The binder in this study covered a surface of an MbcA/ParS/Xre antitoxin family protein from Kiloniella sp., where short stretches of helix and the loops between them present leucines and aromatic rings among charged side chains. All structures and binding outcomes described here were computed, not measured.

Target sequence: MICVLFDKWGLTEQEGCEILGCTLGEYQVLKTGEDEGVEAKVKERITEVSRINKGLRLLFKDPKRGEAWVKKPNKAFEGRSAFEIMKSDLVRVRKYLEAELW

Starting binder, an 83-residue minibinder: SLKRRAAERFVRRKTRRFIRFALRQDPEEVSLEDLKYALRVLSRLYVRRNFGDEIDEEMLSVLDGIVEKRFEEFKKGGYENEQ

The binder met this surface mainly through its first two helices and the loop joining them. Each design added one mutation to the incumbent, the best design up to that point, and was judged against it.

## Design 1: F18L

Binder F18, in the first helix, rested against target L59 and was replaced with leucine. Predicted affinity increased, and F18L was carried forward.

The smaller side chain only grazed target L59 and E100. Elsewhere, binder D34 gained a hydrogen bond to the backbone of target K61, while binder K14 lost its salt bridge to target E100 and binder E29 stopped packing against target R65. Leucine may have let the helices settle more comfortably while keeping the position hydrophobic.

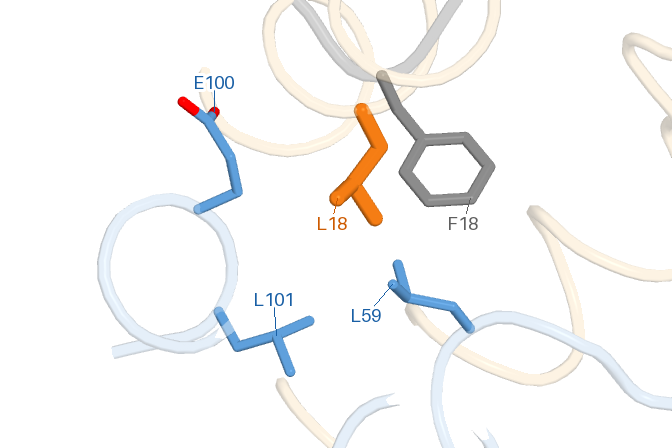
F18L near target L59, E100 and L101, with the old side chain in gray, the new one in orange and target residues in blue. Only one of the repeated predictions is pictured each time, with dashes for its possible hydrogen bonds; the discussion ignores those that don't recur across predictions.

## Design 2: Q25F

Binder Q25, late in the first helix, lay against target W69 and hydrogen-bonded to W69, N74 and Y96. Changing it to phenylalanine brought a large decrease in predicted affinity.

No reliable binding pose emerged. A phenyl ring cannot replace the hydrogen bonding of an amide, and it may also have been too bulky here, despite the aromatic neighbors.

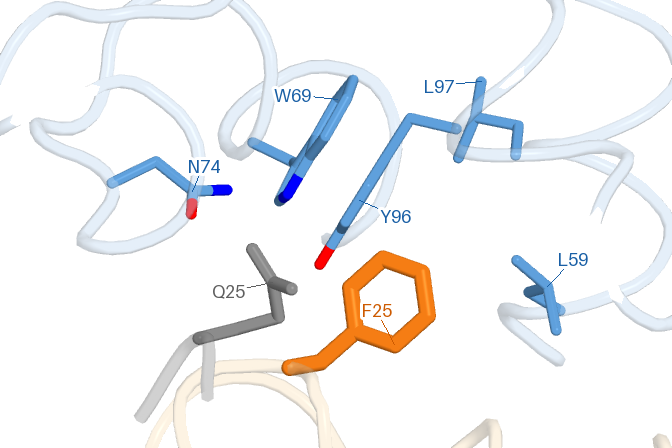
Q25F among target L59, W69, N74, Y96 and L97.

## Design 3: S31A

Binder S31, in the loop before the second helix, made only glancing contact with target R65. With alanine in its place, predicted affinity decreased.

The placement of the binder became uncertain, which so faint a contact hardly explains. Serines just ahead of a helix often cap it through their hydroxyl group, so the cost may have arisen within the binder.

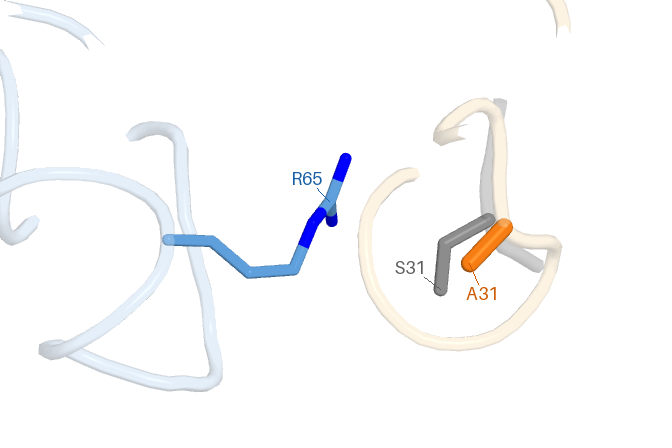
S31A beside target R65.

## Design 4: Y37R

Binder Y37, in the second helix, lay against target L58 and K61 and was exchanged for arginine. Predicted affinity decreased sharply.

The complex had no dependable pose. Arginine probably made a poor substitute for the flat ring, and it would have brought positive charge close to target R57 and K61.

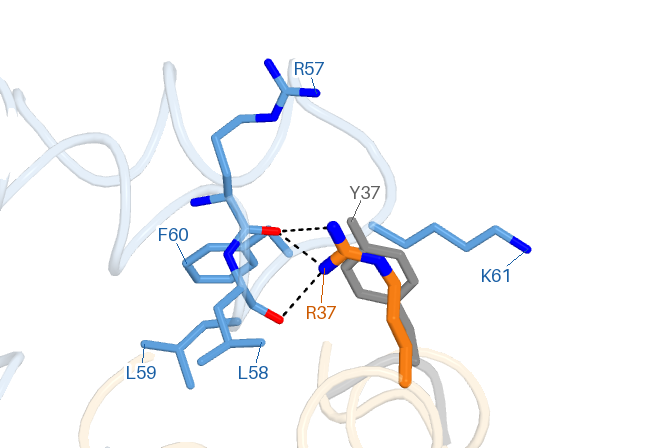
Y37R beside the target stretch from R57 to K61.

## Design 5: L18V

The incumbent's L18, in light contact with target L59 and E100, was shortened to valine. The result was a steep decrease in predicted affinity.

The binder could not be positioned with any certainty. The earlier gain from leucine therefore did not mean that smaller was always better. Valine has less reach and branches next to the backbone, which suits a helix less well, and either feature could have mattered.

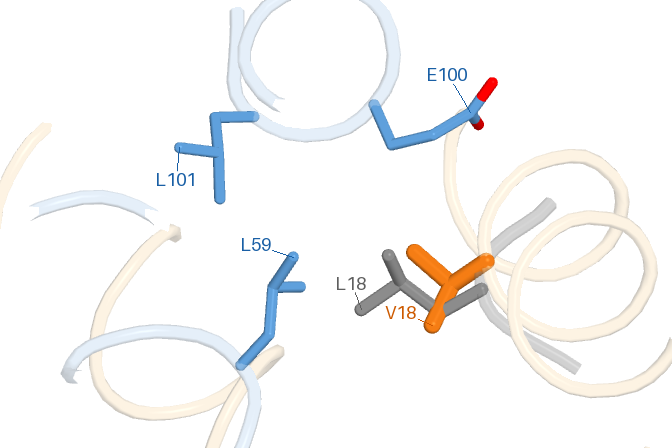
L18V near target L59, E100 and L101.

## Design 6: V41I

Binder V41, in the second helix, sat against target L58 and was lengthened to isoleucine. This mutation increased predicted affinity and joined F18L in the incumbent.

I41 kept the same partner, target L58. Isoleucine retains the branching of valine and adds one carbon, which plausibly filled the space beside the leucine more snugly.

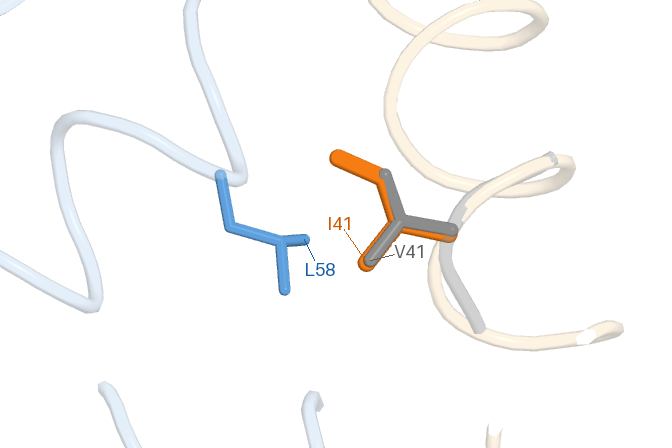
V41I next to target L58.

## Design 7: F21E

The ring of binder F21, in the first helix, nestled among target L59, Y96, L97 and E100. When it was changed to glutamate, predicted affinity decreased greatly.

No trustworthy pose was found. The mutation removed a large nonpolar surface and would have put a carboxylate among hydrophobic side chains and near the like charge of target E100. Both effects probably contributed.

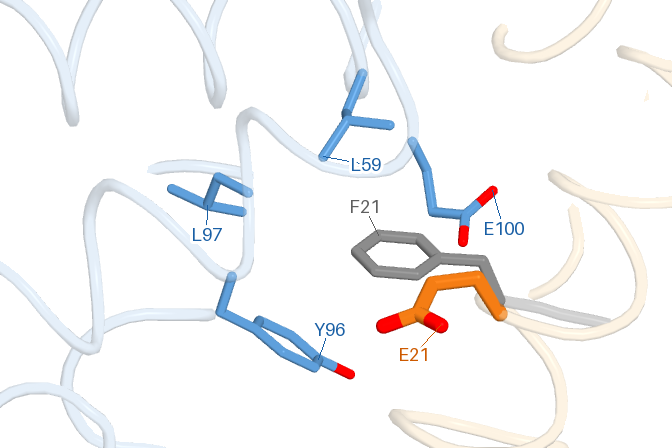
F21E laid onto the earlier design's pose, with target L59, Y96, L97 and E100.

## Design 8: D53E

Binder D53, a loop residue with no persistent target contact, was extended to glutamate. A large increase in predicted affinity followed, and the incumbent now carried F18L, V41I and D53E.

E53 made no lasting contact either, but the interface shifted. Binder F21 additionally reached target F60 and W69, and the backbone of binder R24 hydrogen-bonded to that of target K75. Binder Q25 gave up its earlier hydrogen bonds to target W69, N74 and Y96. The fuller burial of F21 may account for the gain, although the contacts do not reveal how a distant mutation brought it about.

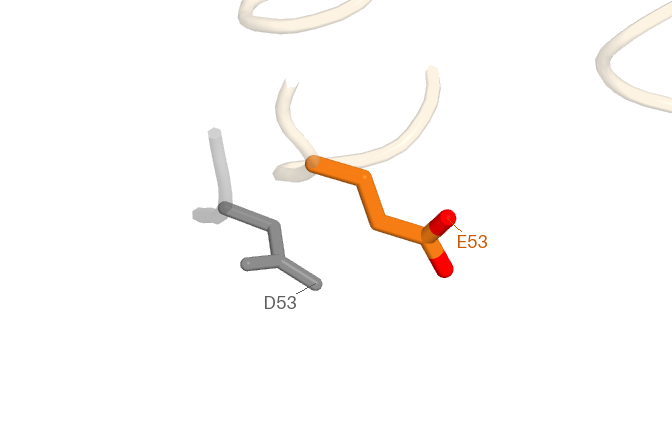
D53E, with no target residue close enough to be drawn.

## Design 9: Y37H

In this incumbent, binder Y37 hydrogen-bonded to the backbone of target R57 and leaned on L58, F60 and K61. Substituting histidine decreased predicted affinity.

H37 preserved the hydrogen bond and the packing against L58 and K61, but missed F60. The interface changes that had accompanied D53E were also reversed: binder F21 lost target F60 and W69, binder R24 lost its backbone bond to target K75, and binder Q25 regained its former hydrogen bonds. The smaller ring seems to have been only a partial stand-in for tyrosine.

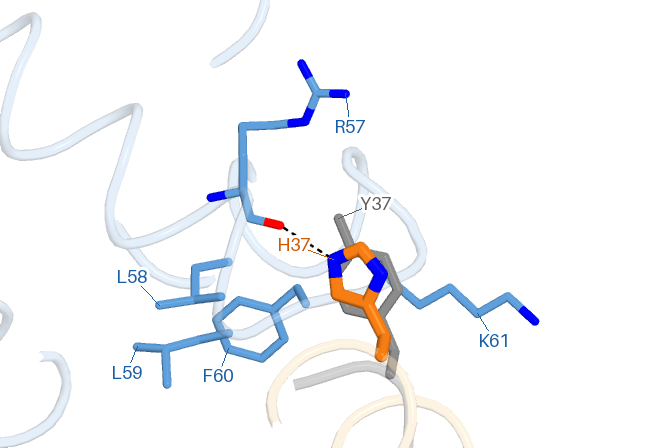
Y37H alongside target R57, L58, L59, F60 and K61.

## Design 10: Y37Q

Binder Y37, with its bond to the target R57 backbone and its packing against L58, F60 and K61, was next changed to glutamine. Predicted affinity showed a large decrease.

Q37 hydrogen-bonded to the backbones of target R57 and L58 but packed only against K61. Binder F21 and R24 lost the same contacts as with histidine, while binder Q25 recovered bonds to target W69 and Y96, and binder D34 met target L59. Hydrogen bonding apparently could not make up for the missing ring.

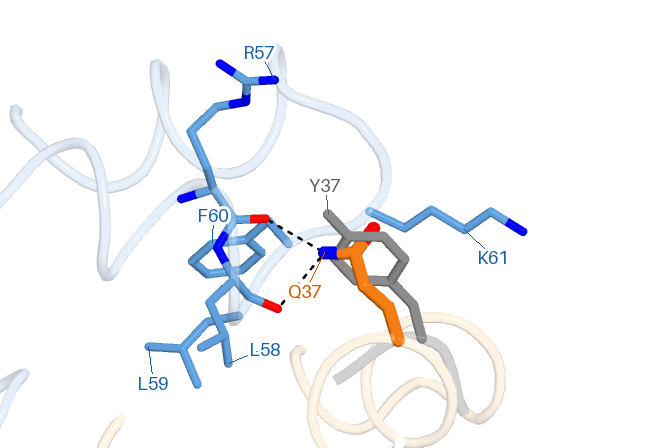
Y37Q with target residues R57 through K61.

## Design 11: Y37R

Arginine was tried again in place of binder Y37, now in the background containing V41I and D53E, where the tyrosine touched target R57, L58, F60 and K61. Once more, predicted affinity decreased steeply.

The pose was again unresolved. The same result in two backgrounds suggested a local mismatch between arginine and this part of the target.

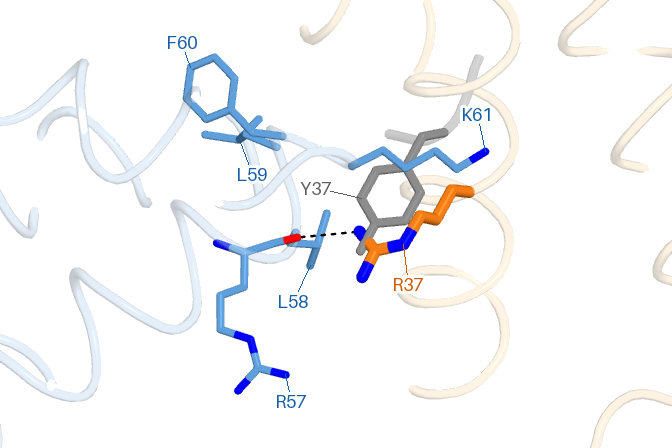
Y37R near target R57, L58, L59, F60 and K61.

## Design 12: L23F

Binder L23, in the first helix, just brushed target K75. Enlarging it to phenylalanine caused a major decrease in predicted affinity.

F23 found no stable partner on the target. Binder K14 lost its hydrogen bond to the target E100 backbone, and binder R24 lost both its backbone bond to target K75 and its packing against Y96. Binder Q25 gained hydrogen bonds to target W69 and N74, and binder D26 a salt bridge to target K72, but these did not compensate. The ring may have disturbed how the first helix sat.

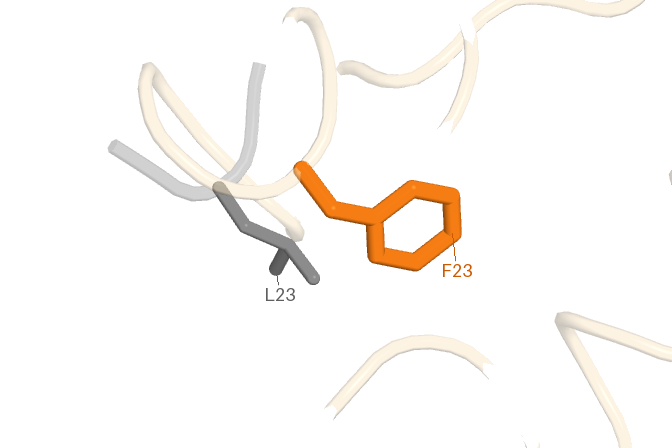
L23F, with no target residue near enough to be shown.

## Design 13: F21A

Binder F21, by now surrounded by target L59, F60, W69, Y96, L97 and E100, was cut back to alanine. Predicted affinity decreased by a wide margin.

A21 reached only E100. Binder R24 shifted its packing from target Y96 to K75, and binder Q25 came away from target K72. Since alanine introduces no charge, this design suggested that losing the ring was costly in itself, whatever additional penalty glutamate had carried.

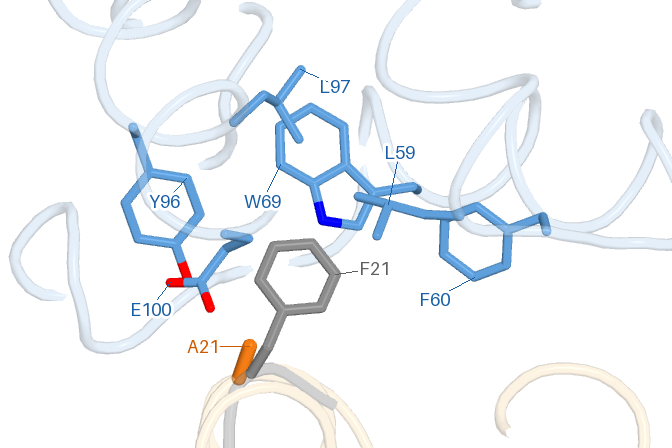
F21A amid target L59, F60, W69, Y96, L97 and E100.

## Design 14: A38F

Binder A38, in the second helix, fitted against target L59 and was replaced with phenylalanine. This produced a large decrease in predicted affinity.

The modelling did not settle on a pose. An alanine that already touches the target leaves little spare room, so the ring probably crowded L59. Extra bulk had helped at nearby position 41, but there the addition was a single carbon.

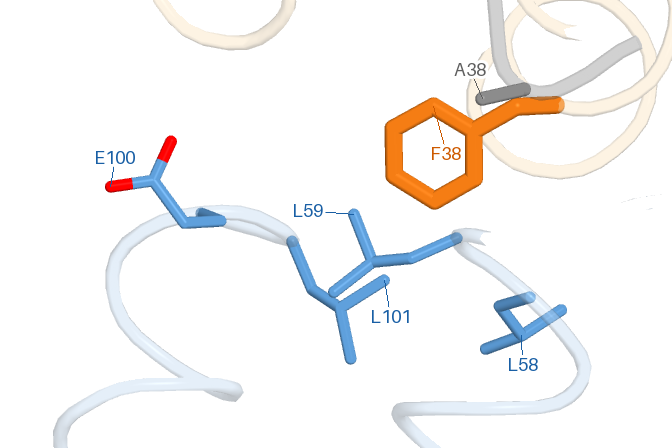
A38F near target L58, L59, E100 and L101.

## Design 15: Y37E

Glutamate took the place of binder Y37, whose partners were the backbone of target R57 and residues L58, F60 and K61. Predicted affinity decreased drastically.

No credible pose was obtained, even though target R57 and K61 offered opposite charges nearby. Across the substitutions here, only histidine, the one that kept an aromatic ring, avoided a large loss. Packing by a ring therefore seems to have mattered more than charge.

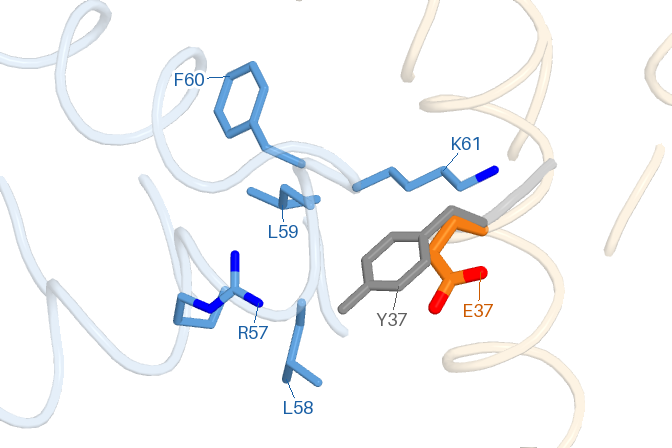
Y37E laid onto the earlier design's pose, beside target R57 through K61.

## Design 16: L18H

Binder L18, which in the incumbent packed against target L59, was changed to histidine. The decrease in predicted affinity was large.

H18 touched target L59 and E100 and hydrogen-bonded to E100, and binder D26 gained a salt bridge to target K72. However, binder R24 lost its salt bridge to target E100 and its packing against Y96, and binder Q25 lost a hydrogen bond to the target W69 backbone. Histidine may have competed with R24 for E100, while being too polar for the space beside L59.

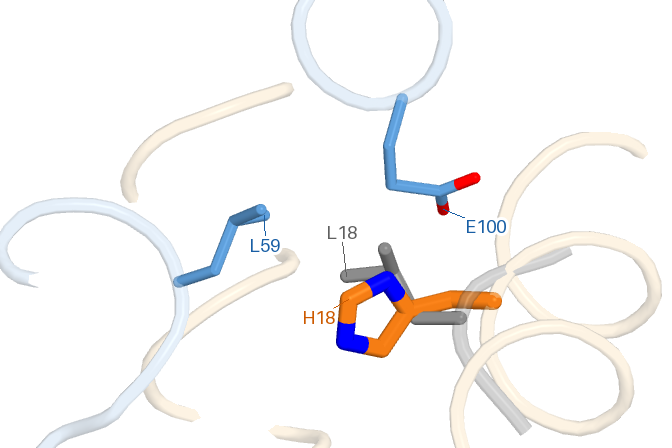
H18 of the L18H design and the leucine it replaced, with target L59 and E100.

## What the target favors

The best design overall combined F18L, V41I and D53E. Its predicted affinity was far higher than that of the starting binder, and its interface was modelled with confidence.

Final sequence: SLKRRAAERFVRRKTRRLIRFALRQDPEEVSLEDLKYALRILSRLYVRRNFGEEIDEEMLSVLDGIVEKRFEEFKKGGYENEQ

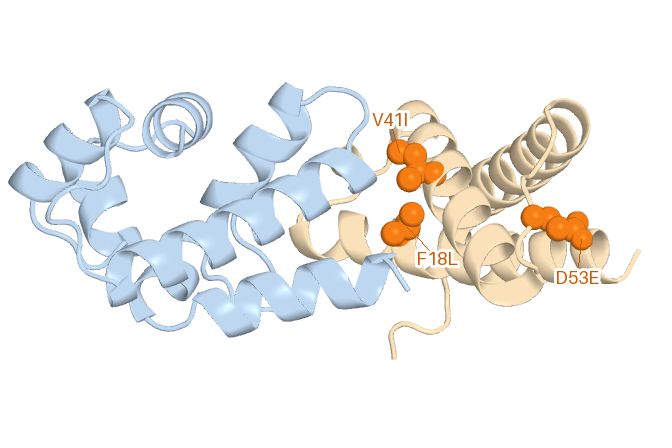
The final complex, with the target in pale blue, the binder in pale orange and side chains that differ from the start as orange spheres.

The predictions favored two aromatic anchors on the binder: F21, set among target L59, F60, W69, Y96, L97 and E100, and Y37, lying across target L58, F60 and K61 while bonding to the R57 backbone. Around them, the target's leucines were best matched by aliphatic side chains of particular sizes. Binder L18 and A38 met target L59, and binder I41 met target L58. Binder L42, which was never varied, covered target L101.

Polar residues framed this core. Binder Q25 bonded to the backbones of target W69 and K72, and was preferred to phenylalanine. Binder K14, R17 and R24 engaged target E100, while binder E29, E33 and D34 paired with the basic target residues K61, R65 and K72, although none of these charged binder positions was tested by mutation. At the margin and beyond, the predictions favored keeping binder L23 and S31 and placing glutamate at position 53.

The changes to avoid, according to the predictions, were smaller or charged replacements for either anchor, phenylalanine at binder positions 23, 25 and 38, and valine or histidine at position 18. New hydrogen bonds did not rescue designs that lost packing, and the gains came from conservative changes that left both anchors in place.